# A nanobody against a pentapeptide repeat protein

The surface covered by this nanobody consisted of neighbouring strands and their flanking loops, with a mixture of nonpolar, polar and charged side chains. It belonged to a pentapeptide repeat-containing protein from Enterobacteriaceae. Every structure and binding effect described here was predicted by computation, not measured.

Target sequence: MLTPQVIREATSFAFNNAILKNEKIIAYNLIGTSIINKCNLNNCLIDTYRDHGSHSRIEVLNGKVVNSLFKIDGDLLLFENFIESSVLNSKGKLHIKNGVLQDSFIRLNSGISLQLDGVESRSIDIDNTGERLSEFSIKGLLVDCVLRGLVTFSGIVNAIIYSSVLRSCFFENTSFESTVINKCNLQRVVFMNCNLKNITFSHCNIVERPLVLEGCDVTGAHFLNIPKGAINFINCYGAEKVHFIK

Starting nanobody: QVQLVESGGGSVQAGGSLRLSCAASGNTDSIKIVGWFRQGPGKEREGVASIRAETERTYYTDSVKGRFTISQDNAKNTIYLQMNSLKPEDTAMYFCAGRLKYGRGPLTPSKYDYWGRGTQVTVSS

Backbone model:
Amino acid sequence: MLTPQVIREATSFAFNNAILKNEKIIAYNLIGTSIINKCNLNNCLIDTYRDHGSHSRIEVLNGKVVNSLFKIDGDLLLFENFIESSVLNSKGKLHIKNGVLQDSFIRLNSGISLQLDGVESRSIDIDNTGERLSEFSIKGLLVDCVLRGLVTFSGIVNAIIYSSVLRSCFFENTSFESTVINKCNLQRVVFMNCNLKNITFSHCNIVERPLVLEGCDVTGAHFLNIPKGAINFINCYGAEKVHFIK
Amino acid sequence: QVQLVESGGGSVQAGGSLRLSCAASGNTDSIKIVGWFRQGPGKEREGVASIRAETERTYYTDSVKGRFTISQDNAKNTIYLQMNSLKPEDTAMYFCAGRLKYGRGPLTPSKYDYWGRGTQVTVSS
């Protein structure tokens, strides 16, 4: 089967109301915003990795994305989509808002921002092998996800994280107020100078070393079915009033 | 339609090395993940290593980490498994497999769509 390589725009491209199957879109020297609107993508490659620097943004709106790979040398914004069995790589900002994200991968090799805003996330692997994130937000529900290598300088998490894995994560100056972490596996996780007011850790397996909470506000925090020795509190506000409940 | 043909199996003493090859032909652009699996006598097939074709992200089962390396040569449509420091426990029929979809479970046999016939690896003590 012959799969044509489509190299079109020097500045931007747009697809509207299209069905794209087995397409490879390899773009050079994009400037500005390219749009994939109300499209149905199946087994597609969108590749903006190039030798020449670009300051591009790809917006995917109101569509369906299945079994596709995004290799974006700029910003990738995905709003109101159904996304399944796909790989999302961005060297800039990665922002997913609303819709569904399932059985997929997010890779942050050189990314500077990750925002999951109201998207229903199931069976997602997020792997950050790059630098610290300057923008970080997770709002909503994560189920059966793996979050590896997240390092934050700021951010807001207001989420239910259920039956998931957090591994080698370092959160600094990040709010987890009223977040619920339930039935999760936590390995090498540190919260530094975080707002953990009313956070709930429930039925979590904390392995290898204690969960470190340093300089955090833990007012109203609940630890349900968590051994006291599994948490290392260092200079936390409100720590003397937390309850370890069975 | 995709065909996968393994080669490079054989017998080796413990501590030795073997390099398995998996030659792919047909509609190989449809394959998103290629994996190596093994099945010992009386055991279920288990994942050993896999690689994502477009990103080259690799995965290994714990028992082979540091000893086995999966790699690919896209110009030859060939996937390799370099097996070093072999142990008698590594004795098995080794299979190359291809998967049409991205997703979780890169070492889960039931998620793979195309399979080779296998090549025998025997490690004597």

Residues are numbered sequentially along each chain, without an antibody numbering scheme, and belong to the binder unless assigned to the target. Each trial mutated the template, the best design up to that point, and was compared with it.

## Trial 1: p.Lys101Pro and p.Gly103Leu

Both mutations lay in CDR3, the third binding loop. The starting design had no reliable placement on the target, so its contacts were unknown. The variant was a poorer predicted binder. It could not be placed either, leaving the result unexplained.

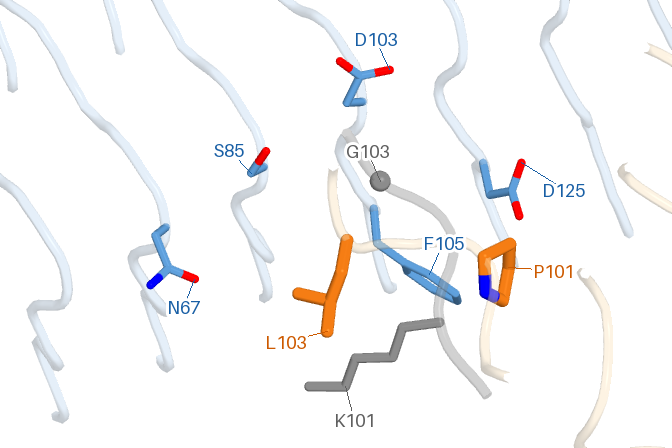
Mutations p.Lys101Pro and p.Gly103Leu (old side chains gray, new orange) near target Asn67, Asp103 and Phe105 (blue), with the old binder superposed on the new pose. The close-ups each come from a single predicted structure, whose polar contacts are dashed; the discussion ignores those that don't recur across predictions.

## Trial 2: p.Asn27Asp and p.Lys101Pro

The same proline was paired with an aspartate in CDR1, again at positions without known contacts. The pair was expected to hurt. No dependable pose emerged to show why.

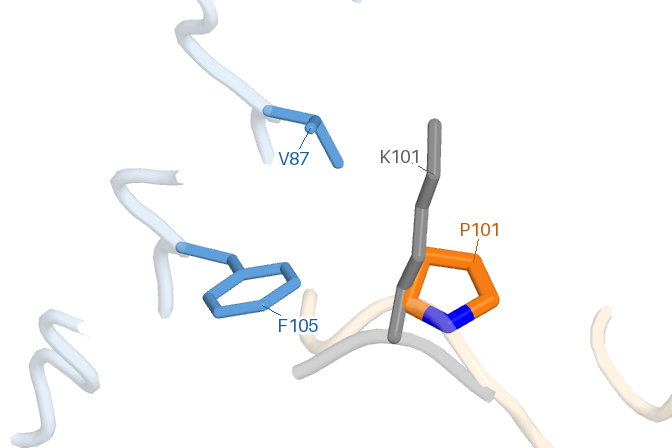
Mutation p.Lys101Pro near target Val87 and Phe105, with the old binder superposed on the new pose.

## Trial 3: p.Arg57Tyr

Arg57 in CDR2, whose partners were undefined, became tyrosine. This gave a better predicted binder and a new template. Tyr57 rested against target Phe105 and Arg107 and hydrogen-bonded to target Asp127 and Arg148. A neutral ring probably suited this arginine-bearing patch better than another positive charge.

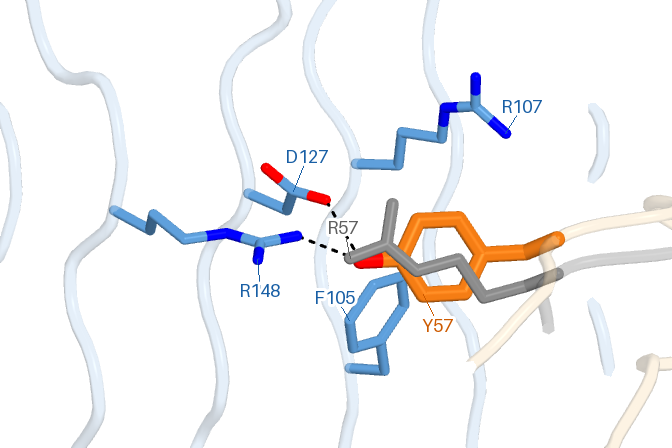
Mutation p.Arg57Tyr among target Phe105, Arg107, Asp127 and Arg148.

## Trial 4: p.Tyr102Trp

Tyr102 in CDR3 lay against target Asn67, Ser68, Leu69 and Val87, its backbone hydrogen-bonded to that asparagine. Replacing it with tryptophan was expected to hurt. The binder's placement became uncertain, perhaps because the larger indole did not fit the site.

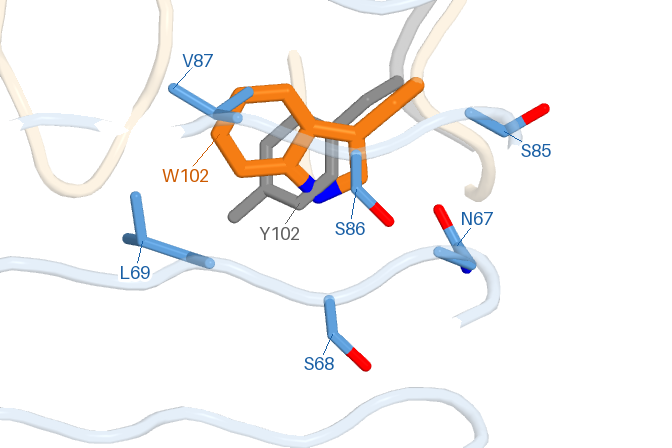
Mutation p.Tyr102Trp near target Asn67, Leu69 and Val87, with the variant superposed on the earlier pose.

## Trial 5: p.Glu54Leu and p.Tyr102Phe

Leucine replaced Glu54 in CDR2, which touched target Leu69, while Tyr102 lost its hydroxyl beside target Asn67 and Val87. The result was a far poorer predicted binder. Without a trustworthy pose, contacts offered no explanation, and neither mutation could be singled out.

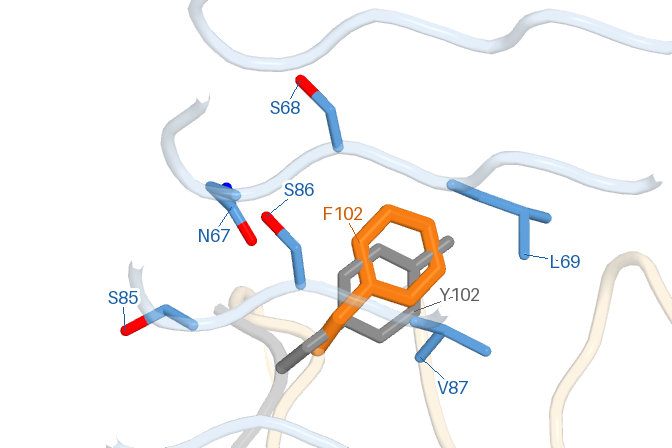
Mutation p.Tyr102Phe beside target Asn67, Ser68, Leu69 and Val87.

## Trial 6: p.Thr55Val and p.Arg104Ser

Thr55 in CDR2 touched target Leu69, and Arg104 in CDR3 formed salt bridges with target Asp125 and Asp144. Together, valine and serine at these positions were expected to help, and both were kept.

Val55 still met target Leu69. In a shifted pose, Ser104 hydrogen-bonded backbone to backbone with target Ser123, and Arg52 took up a salt bridge with target Asp125. The small serine may have let the main chains approach, offsetting its lost charge.

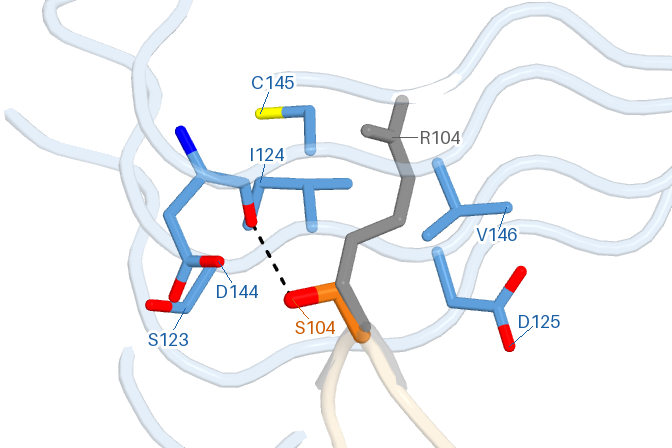
Mutation p.Arg104Ser near target Ser123, Asp125 and Asp144, with the old binder superposed on the new pose.

## Trial 7: p.Arg52Phe and p.Ser110Lys

Arg52 in CDR2 touched target Phe105 and paired with target Asp125, but sat near the like charge of target Arg148. Ser110 in CDR3 had no consistent partner. The double mutant was a far better predicted binder and became the template.

Phe52 packed against target Val87 and Phe105, while Lys110 made no lasting contact. The pose shifted, bringing Glu54 into a salt bridge with target Lys24. Exchanging repulsion for nonpolar packing plausibly contributed, although the mutations were not tested separately.

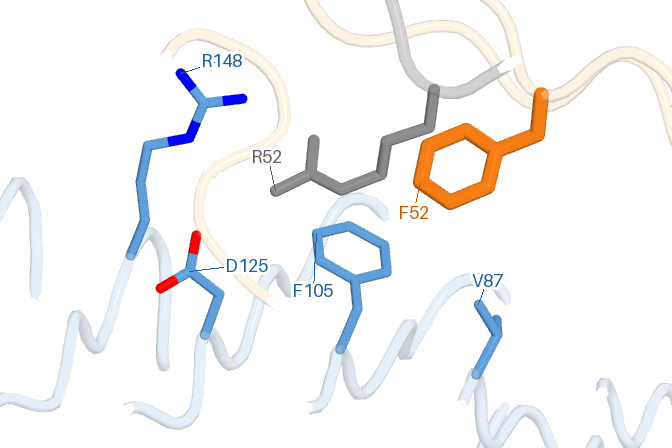
Mutation p.Arg52Phe among target Val87, Phe105, Asp125 and Arg148.

## Trial 8: p.Tyr57Arg and p.Ser104Arg

Tyr57 now lay against target Lys71, Val87, Asn89 and Arg107, and Ser104 hydrogen-bonded to target Asp103 and Ser123. Restoring both arginines was expected to hurt greatly. The binder moved, and despite salt bridges to target Asp127 and Asp144, Arg57 sat close to target Arg107 and Arg148. Repulsion there, and the loss of Ser104's backbone pairing, probably outweighed the gains.

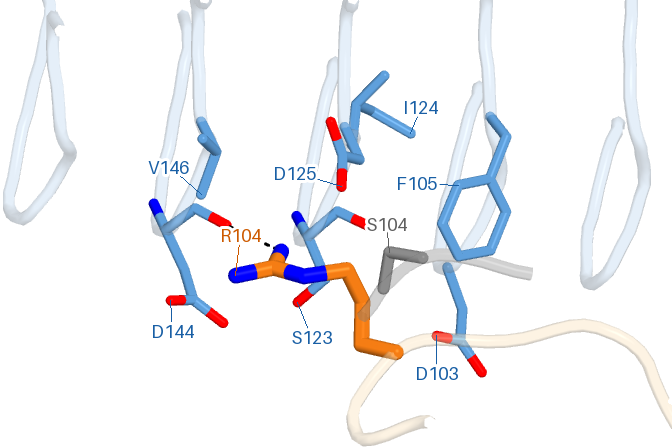
Mutation p.Ser104Arg near target Asp103, Ser123 and Asp144.

## Trial 9: p.Tyr57Asp and p.Tyr102Phe

Aspartate replaced the ring spanning target Lys71 and Arg107, and phenylalanine replaced the tyrosine on target Leu69 and Val87. A poorer predicted binder resulted. Phe102 preserved the tyrosine's contacts, whereas Asp57 gained a salt bridge with target Lys71 but gave up the ring's packing, which seemed the likelier cost.

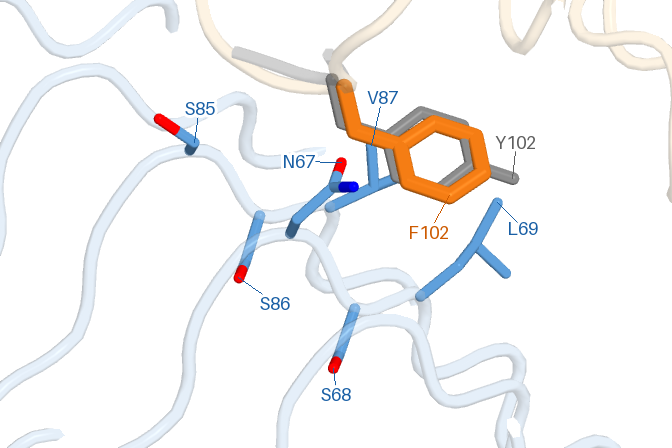
Mutation p.Tyr102Phe against target Asn67, Leu69, Ser86 and Val87.

## Trial 10: p.Phe52Glu and p.Ser104Ile

Phe52, on target Val87 and Phe105, became acidic, and Ser104, bonded to target Asp103, became nonpolar. These changes were expected to hurt severely. Glu52 paired with target Arg107 but left the nonpolar patch, and Ile104 lacked serine's side-chain hydrogen bonds and backbone pairing. Either loss could have mattered.

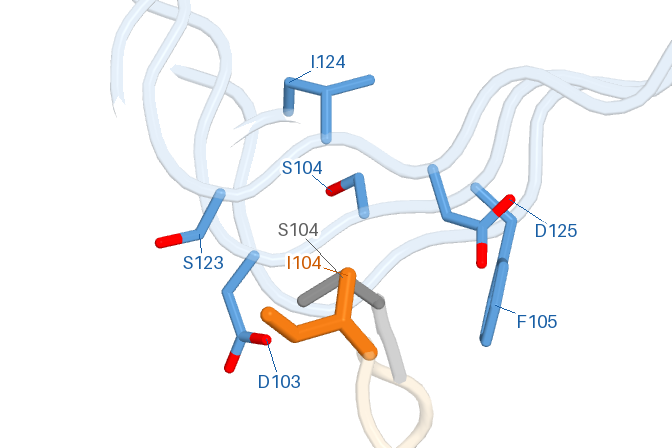
Mutation p.Ser104Ile beside target Asp103, Ser123, Ile124 and Asp125.

## Trial 11: p.Phe52Leu

Here only the ring on target Val87 and Phe105 was replaced. Leucine made a far poorer predicted binder. It reached target Val87 alone, and Tyr59 and Tyr60 lost their hold on target Arg148. Hydrophobicity was apparently insufficient: the broad aromatic ring may also have seated the neighbouring segment.

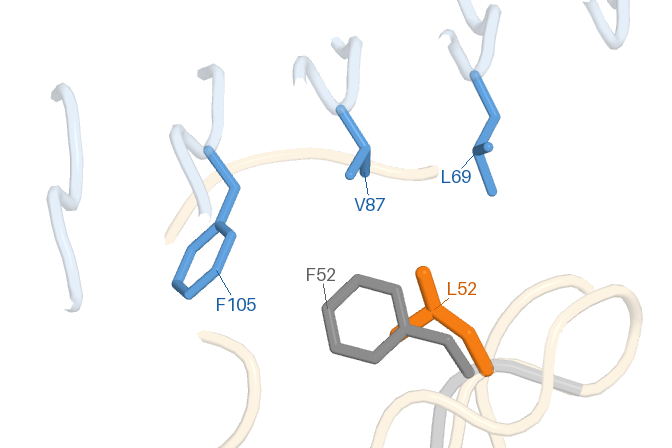
Mutation p.Phe52Leu near target Leu69, Val87 and Phe105.

## Trial 12: p.Phe52Met and p.Tyr57Arg

Both of these CDR2 rings touched target Val87, and both gave way to flexible chains. The combination was expected to hurt. In an altered pose, Met52 touched only target Phe105, and Arg57 again approached target Arg107 and Arg148. Reduced packing and repulsion were plausible causes, though the contacts did not explain why the penalty was milder than with Leu52.

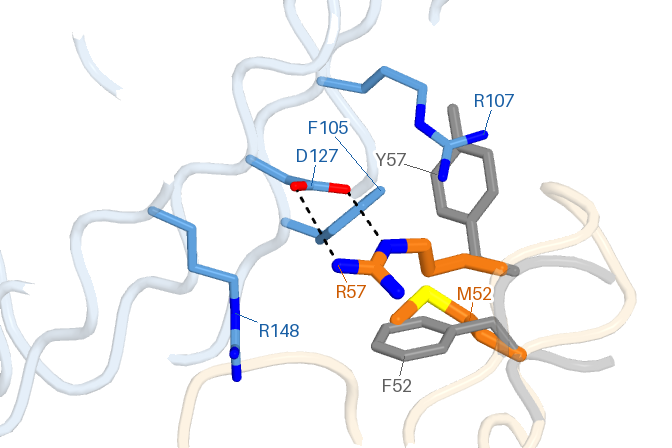
Mutations p.Phe52Met and p.Tyr57Arg near target Phe105, Arg107 and Arg148, with the old binder superposed on the new pose.

## Trial 13: p.Glu54Arg

Glu54 formed a salt bridge with target Lys24 and leaned on target Leu45. Reversing its charge produced a poorer predicted binder. Arg54 merely grazed that leucine and lost the bridge, suggesting that a positive side chain was ill suited beside the target lysine.

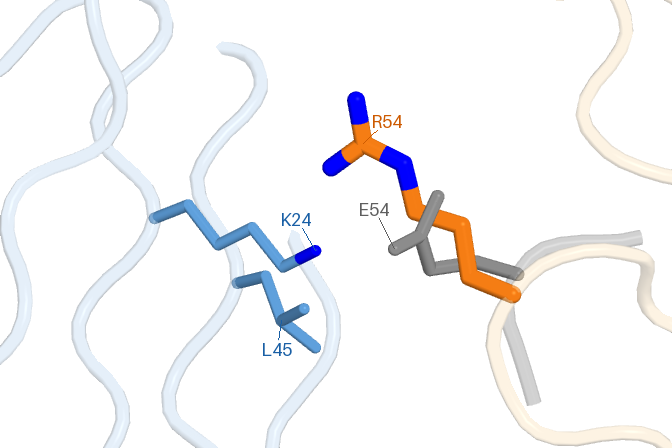
Mutation p.Glu54Arg beside target Lys24 and Leu45.

## Trial 14: p.Gly103Asp and p.Lys111Tyr

In CDR3, Gly103 brushed the surface around target Ser85 and Asp103, and Lys111 formed a salt bridge with that aspartate. Mutating both was expected to hurt. The binder's new Asp103 hydrogen-bonded to target Ser85, but Tyr111 found no stable partner, and framework Tyr60 and Asp62 lost their bonds to target Arg148. The broken charge pairs may have outweighed the new bond.

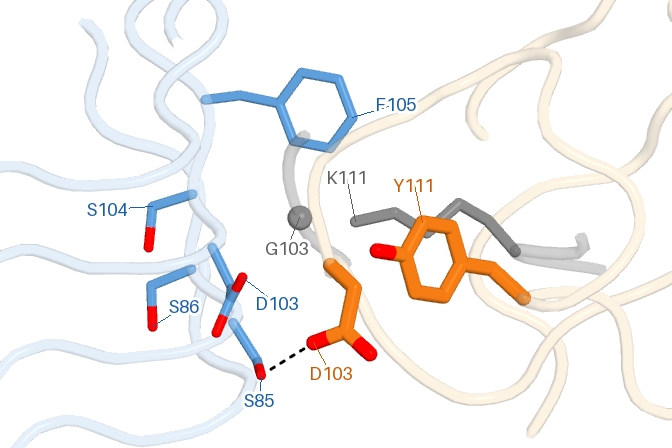
Mutations p.Gly103Asp and p.Lys111Tyr with target Ser85, Asp103 and Phe105.

## Trial 15: p.Glu54Arg and p.Ser104Leu

Arginine replaced the partner of target Lys24, and leucine replaced the serine bonded to target Asp103 and Ser123. This variant was a much poorer predicted binder. Arg54 faced the lysine's like charge, while Leu104 lost serine's side-chain bonds and backbone pairing. Since Arg54 alone had cost less, leucine probably added its own penalty.

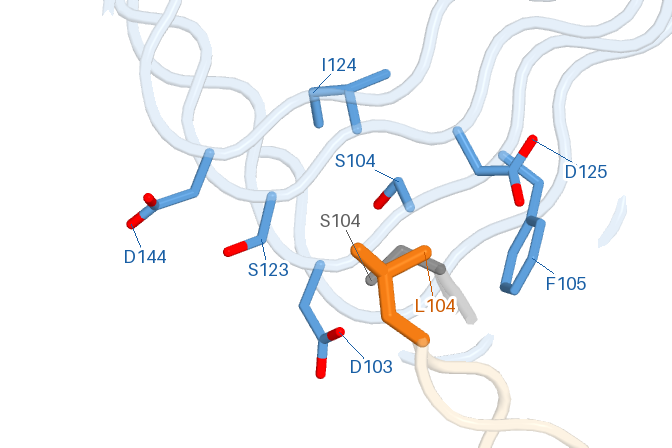
Mutation p.Ser104Leu among target Asp103, Phe105, Ser123 and Asp125.

## Trial 16: p.Glu54Gln and p.Tyr102Asn

Neutral amides replaced Glu54, paired with target Lys24, and Tyr102, spread across target Asn67, Leu69 and Val87. Predicted binding was essentially unchanged, and the template was retained. Gln54 touched target Leu69, while Asn102 kept the backbone bond to target Asn67 and contact with target Val87. Neither the salt bridge nor the ring appeared indispensable in this combination.

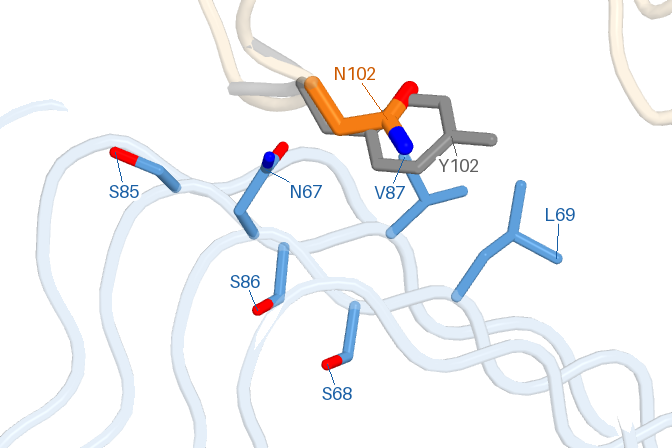
Mutation p.Tyr102Asn beside target Asn67, Leu69 and Val87.

## The resulting design

The best design carried p.Arg52Phe, p.Thr55Val, p.Arg57Tyr, p.Arg104Ser and p.Ser110Lys. It was a far better predicted binder than the start, with a confidently modelled interface.

Final nanobody: QVQLVESGGGSVQAGGSLRLSCAASGNTDSIKIVGWFRQGPGKEREGVASIFAEVEYTYYTDSVKGRFTISQDNAKNTIYLQMNSLKPEDTAMYFCAGRLKYGSGPLTPKKYDYWGRGTQVTVSS

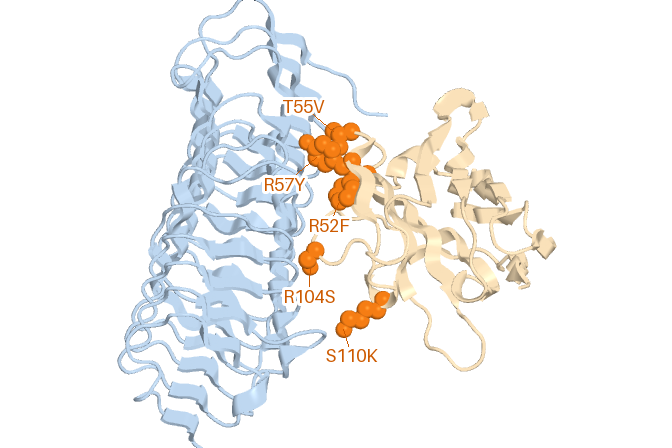
The whole final complex, with the target pale blue, the binder pale orange and side chains differing from the start as orange spheres.

## What the predictions favored

The predictions favored aromatic rings in CDR2: phenylalanine at 52 across target Val87 and Phe105, and tyrosine at 57 against target Lys71, Asn89 and Arg107. Single mutations supported both choices. At binder position 104 they favored a small, polar serine bonded to target Asp103 and Ser123, although it was always changed alongside another residue. Val55 and Lys110 were never assessed alone.

Around this core, Glu54 paired with target Lys24, Lys111 with target Asp103, and Asp62 with target Arg148 and Arg188. Position 102 supplied a backbone bond to target Asn67 and tolerated asparagine when 54 was glutamine.

The predictions argued against arginine at 54 or 57, the nonaromatic residues tried at 52, tryptophan at 102 and, less directly, bulky side chains at 104. New salt bridges did not rescue variants that had surrendered the aromatic packing of CDR2.